The target is a DUF397 domain-containing protein from Streptomyces.

Target sequence: MAHERFHQGDGSARYEGPATVVFPDGREAAVIASLMLRLDPSTVPDFSYDRHSTWGGSLTLAGDDEVDLFDAAPGILRLPDGRVGSFMATSGPREAGCSGLGPAPFGQAWDH

Starting binder sequence: SKEELEARKLEEIFAINLKFVTELAPVYKLMPPGARGEIPEEELQRLKREFMEAAQASSDEVMAVLALN

All structures and binding effects described here come from computation, with no measurement behind them.

## Candidate 1: L24I and S59T

In the starting binder, Leu24 on the first helix only grazes the target's Pro74, while Ser59 on the second helix rests against the target's Pro103. With L24I and S59T, the candidate ranks far worse, so the starting design remains the template. The model cannot place this binder with confidence, leaving no new contacts to read. Both new side chains branch at the beta carbon, which crowds a helical backbone and may contribute, but either replacement could be responsible.

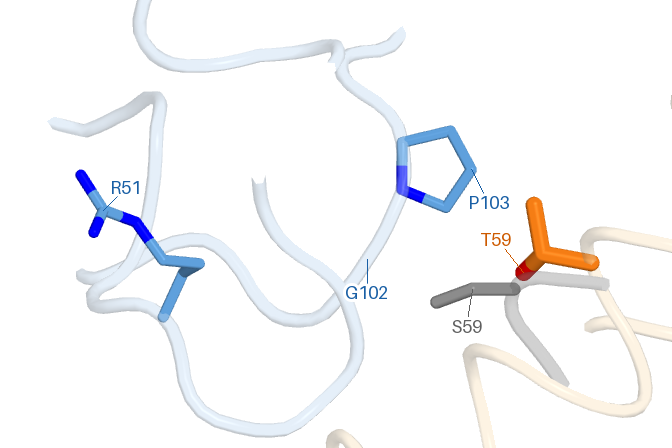
S59T beside the target's Arg51, Gly102 and Pro103, with the old side chain in gray, the new one in orange and target residues in blue. Here and below, any dashes link polar atoms that lie close in one sampled model; a bond that most other predictions lack is treated as absent in the text.

## Candidate 2: L18M and P32R

L18M changes a first-helix leucine that packs against the target's Ile76, and P32R changes a loop proline with no stable target contact. The pair is predicted to strengthen binding greatly, and this becomes the template.

Met18 keeps Ile76 and also reaches the target's Val22, while Arg32 brushes its Phe70 and Asp71. The binder shifts, bringing its Phe20 onto the target's Pro74 and taking its Asn17 off the target's Gly85. Methionine's longer, flexible chain plausibly covers this hydrophobic patch better, though removing proline may also let the loop settle differently.

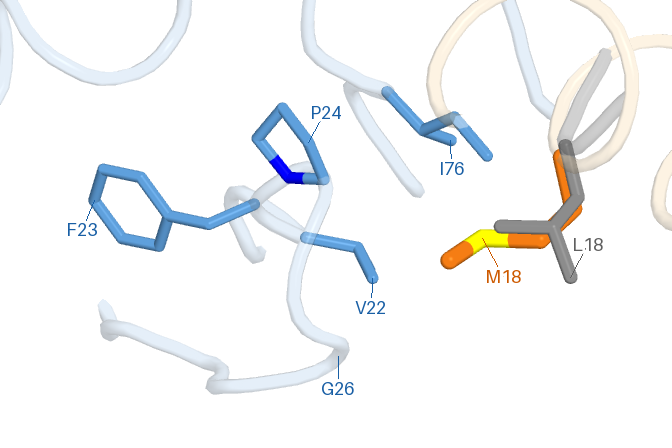
L18M among the target's Val22, Phe23, Pro24, Gly26 and Ile76.

## Candidate 3: L10K and L24Q

Both replacements put polar side chains on the first helix. Leu10 lies against the target's Gly82, Arg83 and Trp110, and Leu24 just touches its Pro74. The candidate outperforms the template in silico and takes its place, carrying L10K and L24Q forward.

Lys10 keeps Gly82, gives up the other packing and hydrogen bonds to the backbone of the target's Asp81. Gln24 remains marginal. Elsewhere, binder Ile13 gains the target's Val84, binder Met52 gains its Tyr49, and binder Arg32 hydrogen bonds to its Phe70 backbone. A long hydrogen-bond donor seems to suit this polar edge, although the effect of Lys10 is not separated from that of Gln24.

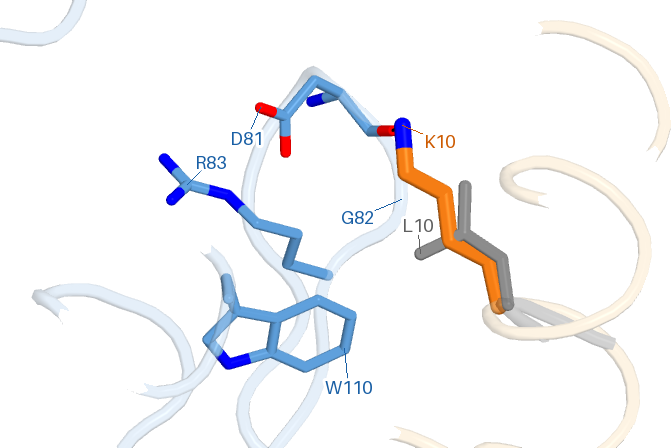
L10K next to the target's Asp81, Gly82, Arg83 and Trp110.

## Candidate 4: F14K and S59N

Binder Phe14 sits on the target's Ile76 and Val84, and binder Ser59 now only skims its Gly102 and Pro103. Making F14K and S59N is predicted to weaken binding sharply, and the template stays.

Lys14 hardly reaches either hydrophobic partner, and binder Met18 loses the target's Val22. Asn59 packs more closely on Gly102 and Pro103. Trading an aromatic ring for a charge over a nonpolar patch is the likely cost, but the larger residue at 59 may share the blame.

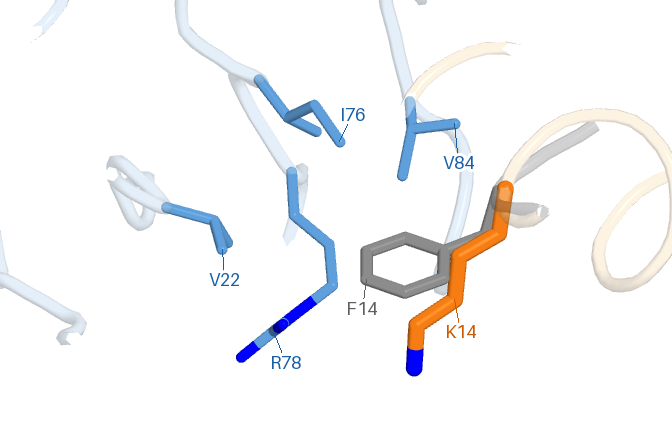
F14K with the target's Val22, Ile76, Arg78 and Val84.

## Candidate 5: K48M and A67T

On the binder's second helix, K48M replaces a lysine that leans on the target's Phe47, and A67T replaces an alanine with no lasting target contact. The ranking is about level, so neither is kept. Neither new side chain holds a contact, which suggests that the packing of Lys48 is dispensable.

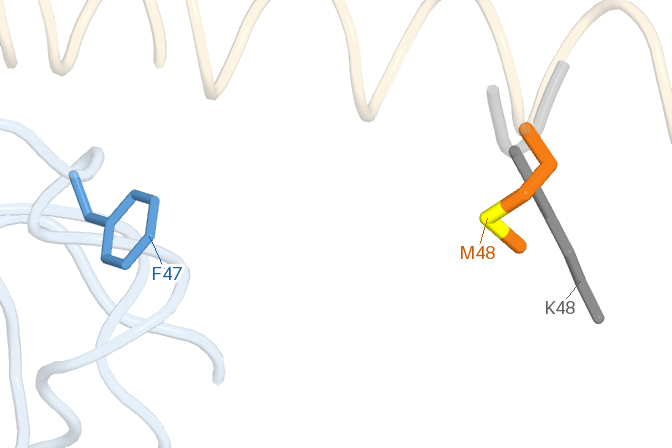
K48M near the target's Phe47.

## Candidate 6: M63Y and L68Q

Binder Met63 packs against the target's Pro103, and Leu68, in the binder's tail, grazes its His112. With M63Y and L68Q the candidate performs much like the template, which is retained. Tyr63 still covers Pro103, now joined by binder Leu66, while Gln68 makes no stable contact. An aromatic ring can lie against proline, but apparently offers little over methionine here.

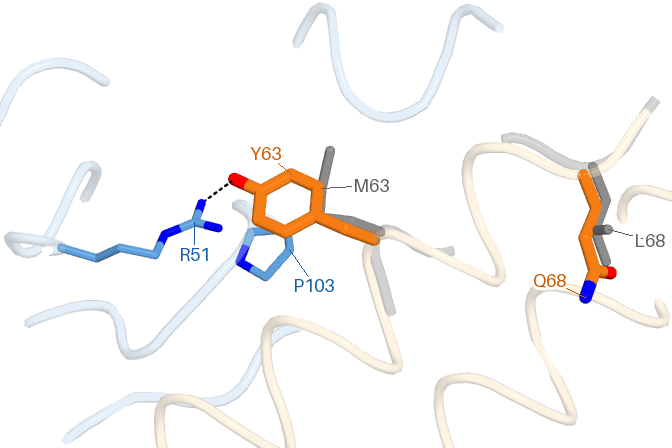
M63Y and L68Q, with the target's Arg51 and Pro103.

## Candidate 7: A25I and A55V

A25I enlarges a first-helix alanine resting on the target's Pro24, and A55V enlarges a second-helix alanine just within reach of its Leu101. This candidate ranks worse and is dropped.

Ile25 keeps Pro24, Val55 packs on Leu101, and binder Ser59 closes on the target's Pro103. However, binder Met18 loses the target's Val22 and binder Phe51 loses its Pro74. The added bulk may prop the helices away from other partners, and both replacements also favor a helix less than alanine does.

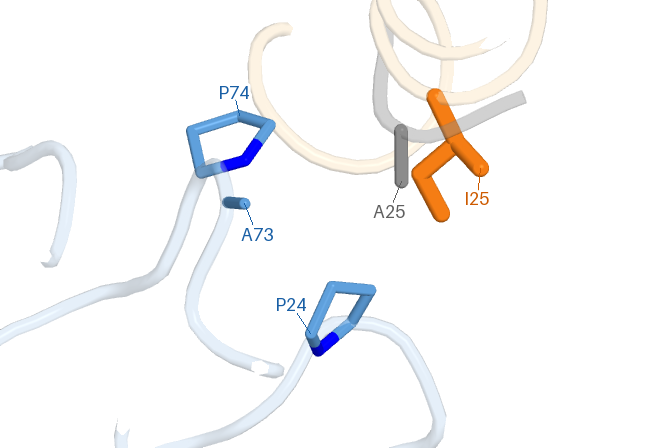
A25I beside the target's Pro24, Ala73 and Pro74.

## Candidate 8: R32Y and L66M

The binder's loop residue Arg32 hydrogen bonds to the target's Phe70 backbone, and its second-helix Leu66 packs on the target's Trp110. R32Y with L66M leaves predicted binding essentially unchanged, and the template stands.

Tyr32 packs against Phe70 in place of the hydrogen bond. Met66 touches both Trp110 and the target's Pro103, and binder Met52 picks up the target's Ser48. These look like even trades, with methionine filling leucine's hydrophobic role.

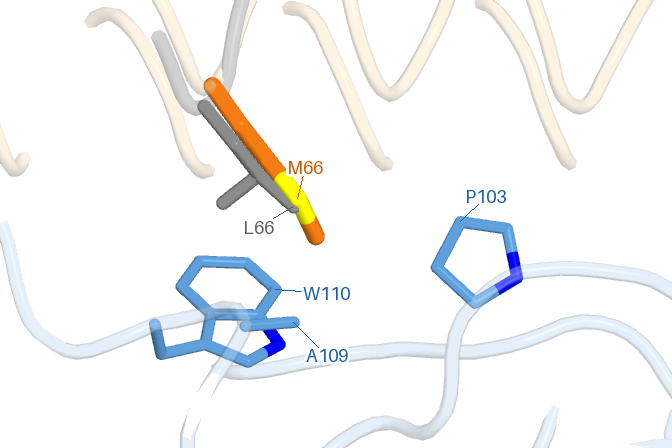
L66M with the target's Pro103, Ala109 and Trp110.

## Candidate 9: K10R and R49M

K10R alters the binder lysine that bonds to the target's Asp81 backbone and touches its Gly82. R49M alters a second-helix arginine without a steady partner. The result ranks alongside the template and is not adopted.

Arg10 preserves both interactions and adds packing on the target's Arg83, but that brings positive charges close together, perhaps cancelling any gain. Met49 stays out of the interface.

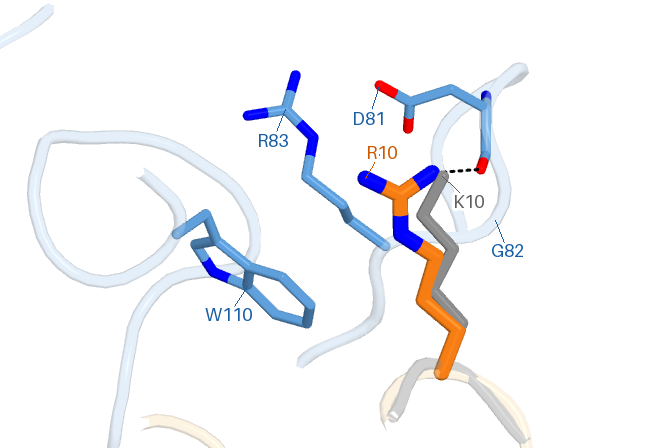
K10R beside the target's Asp81, Gly82, Arg83 and Trp110.

## Candidate 10: T22V and R32S

Thr22 on the binder's first helix lightly touches the target's Pro24, and binder Arg32 bonds to its Phe70 backbone. After T22V and R32S the ranking hardly moves, so the template is kept.

Val22 is similar in shape to threonine and just as peripheral. Ser32 has no stable contact, and binder Met52 loses the target's Tyr49. The Arg32 hydrogen bond therefore seems optional.

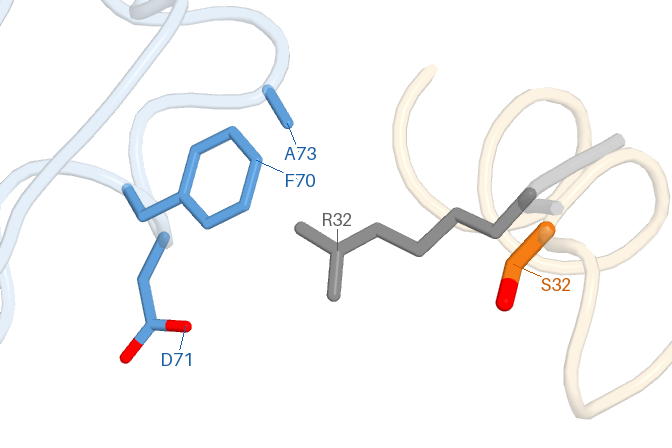
R32S near the target's Phe70, Asp71 and Ala73.

## Candidate 11: K48S and A67I

K48S shortens the binder lysine lying on the target's Phe47, while A67I enlarges an alanine with no regular partner. In silico this is roughly a tie, and neither replacement carries forward. Both new residues lack steady contacts, and binder Met52 slips off the target's Tyr49. As in candidate 5, these positions appear to contribute little.

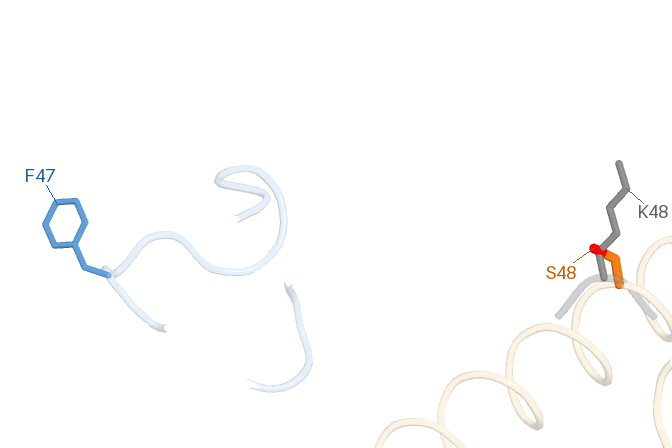
K48S near the target's Phe47.

## Candidate 12: V21L and T22W

Binder Val21 nestles against the target's Pro24, Pro74 and Gly75, while neighboring Thr22 only brushes that Pro24. V21L and T22W enlarge both. The candidate underperforms badly in silico and is discarded.

No reliable binding arrangement emerges, so the explanation is tentative. Valine sits close to the target's backbone here, where leucine may not fit, and a bulky tryptophan next door could obstruct docking too.

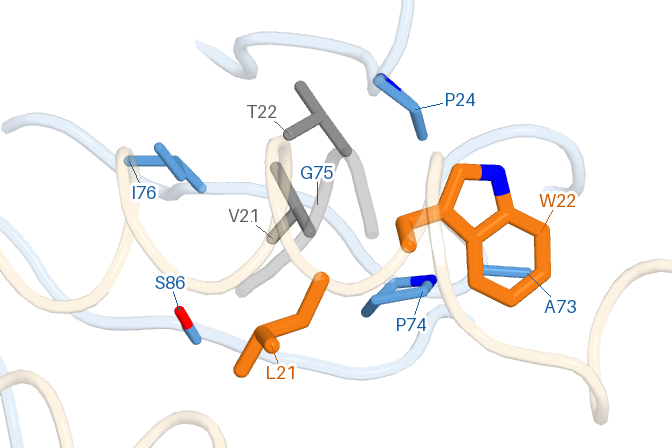
V21L and T22W laid onto the template's pose, with the target's Pro24, Ala73, Pro74, Gly75, Ile76 and Ser86.

## Candidate 13: R32L and M52F

R32L removes the binder side chain that bonds to the target's Phe70 backbone. M52F changes a second-helix methionine touching the target's Phe47 and Tyr49. Predicted binding stays about the same, as does the template.

Leu32 finds no steady partner, and Phe52 keeps only Tyr49. With tyrosine, serine and leucine all tolerated at 32, the gain in candidate 2 more likely came from Met18 or the loss of proline than from arginine itself.

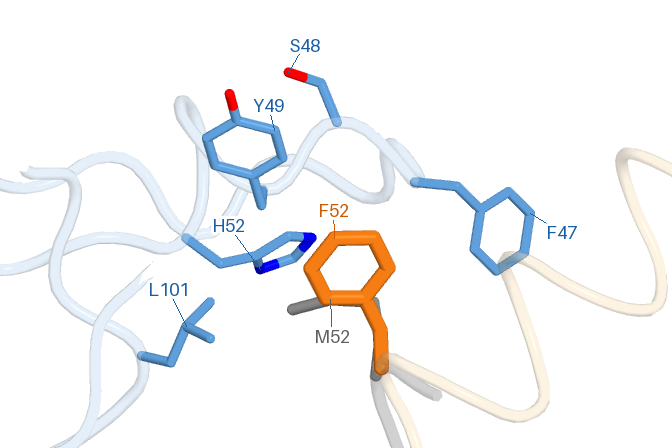
M52F among the target's Phe47, Ser48, Tyr49, His52 and Leu101.

## Candidate 14: T22L and S59R

T22L and S59R enlarge lightly engaged binder residues, with Thr22 skimming the target's Pro24 and Ser59 its Gly102 and Pro103. The candidate ranks much worse than the template and is set aside.

Leu22 remains marginal, while Arg59 packs on Gly102 and Pro103 and hydrogen bonds to the target's Leu101 backbone. Meanwhile, binder Met18, Phe20 and Phe51 lose the target's Val22, Ser86 and Pro74, respectively. Arginine may make its local contacts by levering the binder away elsewhere. Threonine, asparagine and arginine at 59 all accompany large predicted losses, suggesting a tight space, though each comes with another replacement.

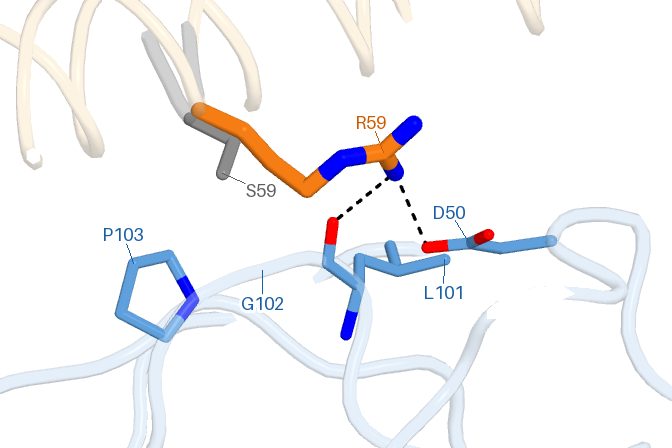
S59R beside the target's Asp50, Leu101, Gly102 and Pro103.

## Candidate 15: Y28H and M63E

Tyr28 on the binder's first helix covers the target's Ala73 and Met88, and binder Met63 touches its Pro103. Y28H with M63E ranks about even, so the template continues.

His28 keeps Met88 and exchanges Ala73 for a hydrogen bond to the target's Tyr49. Glu63 still packs on Pro103, as binder Leu66 now does. Glutamate's tolerance suggests a partly exposed site where the carbon portion of a side chain is enough.

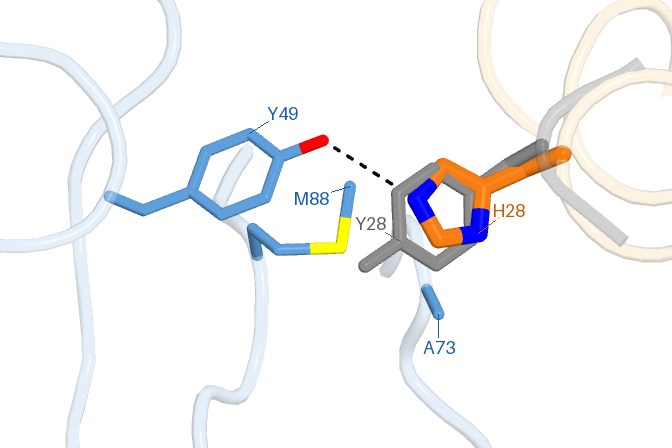
Y28H with the target's Tyr49, Ala73 and Met88.

## Candidate 16: R49K and L66P

Both replacements fall on the binder's second helix, where Arg49 has no stable target contact and Leu66 rests on the target's Trp110. R49K with L66P is predicted to weaken binding, and both are dropped.

Neither new residue holds a contact, although binder Lys9 gains a hydrogen bond to the Trp110 backbone. Since position 49 tolerated methionine, proline is the likelier cause. It gives up the tryptophan packing and lacks the backbone NH that helps hold a helix together.

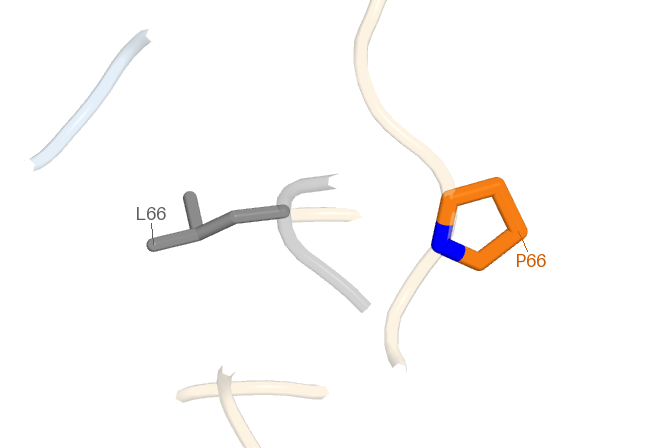
L66P with the old binder laid onto the new pose, and no target residue near enough to be drawn.

## Candidate 17: I13V and Y28Q

I13V trims a first-helix isoleucine that contacts the target's Val84 and Trp110. Y28Q removes the binder ring lying on the target's Ala73 and Met88. There is no clear change in rank, and the template holds.

Both new residues keep the old partners. Binder Lys10 gains the target's Trp110 and binder Gln24 settles on its Pro74, while binder Met18 loses its Val22. Position 28 apparently needs no aromatic ring, and losing the Met18 contact is not always accompanied by a penalty.

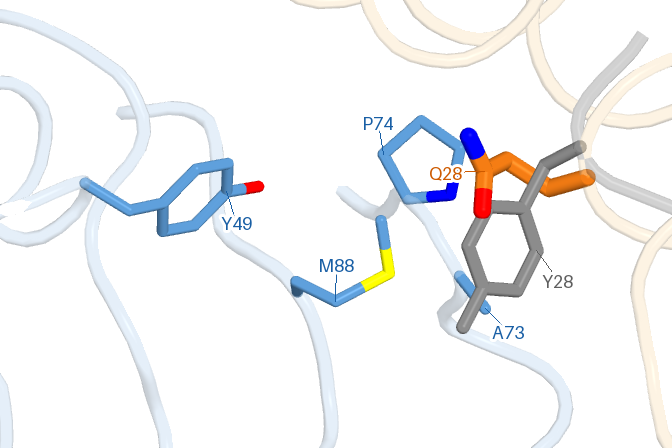
Y28Q among the target's Tyr49, Ala73, Pro74 and Met88.

## Candidate 18: I13M and K48V

Binder Ile13 spans the target's Val84 and Trp110, and binder Lys48 leans on its Phe47. With I13M and K48V, the candidate underperforms the template in silico and is not kept.

Met13 retains only Trp110, and binder Phe14 moves off Val84 and onto the target's Val22. Val48 has no steady contact. Since earlier replacements at 48 lost Phe47 without apparent cost, disturbed packing around Val84 is the likelier explanation, though valine could also destabilize the second helix.

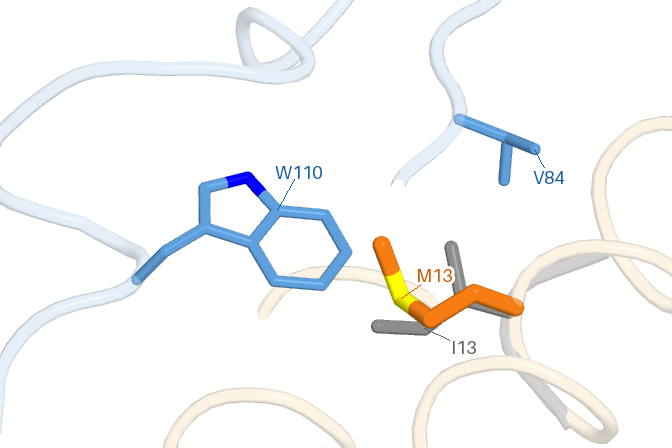
I13M with the target's Val84 and Trp110.

## The final design and what the predictions favor

The best design is candidate 3, carrying L10K, L18M, L24Q and P32R. It ranks far better than the starting binder, and its interface is modelled with confidence.

Final binder sequence: SKEELEARKKEEIFAINMKFVTEQAPVYKLMRPGARGEIPEEELQRLKREFMEAAQASSDEVMAVLALN

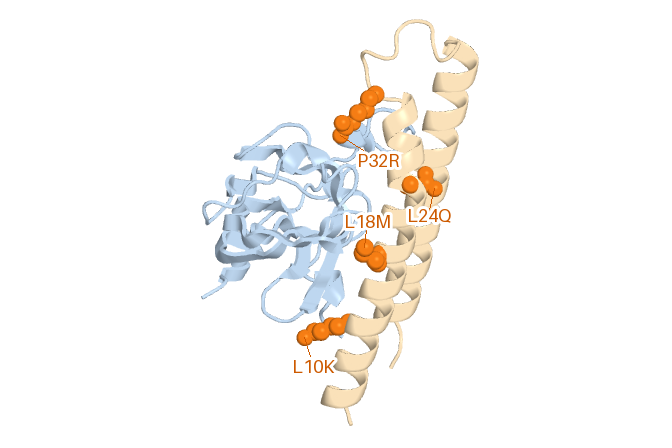
The final complex, with the target in pale blue, the binder in pale orange and the side chains that differ from the start as orange spheres.

The predictions favor a hydrophobic first-helix face over the target's Val22, Ile76, Val84 and Trp110. On the binder, that means branched isoleucine or valine at 13, phenylalanine at 14 and methionine at 18, followed by compact Val21 and Ala25 near the target's Pro24. At the edge, lysine or arginine at binder position 10 can bond to the target's Asp81 backbone. On the second helix, leucine or methionine at 66 covers Trp110.

Other binder contacts belong to the modelled interface but were never varied. Asn17 hydrogen bonds to the target's Ser86, Phe20 and Phe51 both pack on its Pro74 and Leu101, and Val62 meets its Pro103. Binder positions 28, 32, 48, 49, 52, 63 and 67 appear more forgiving.

The predictions disfavor a charge at binder position 14, proline at 66 and extra bulk in close quarters, especially at 59 and around 21, 25 and 55. These lessons are inferred from paired replacements, but the recurring pattern is that a new local contact does not pay when it disturbs the fit of the hydrophobic face as a whole.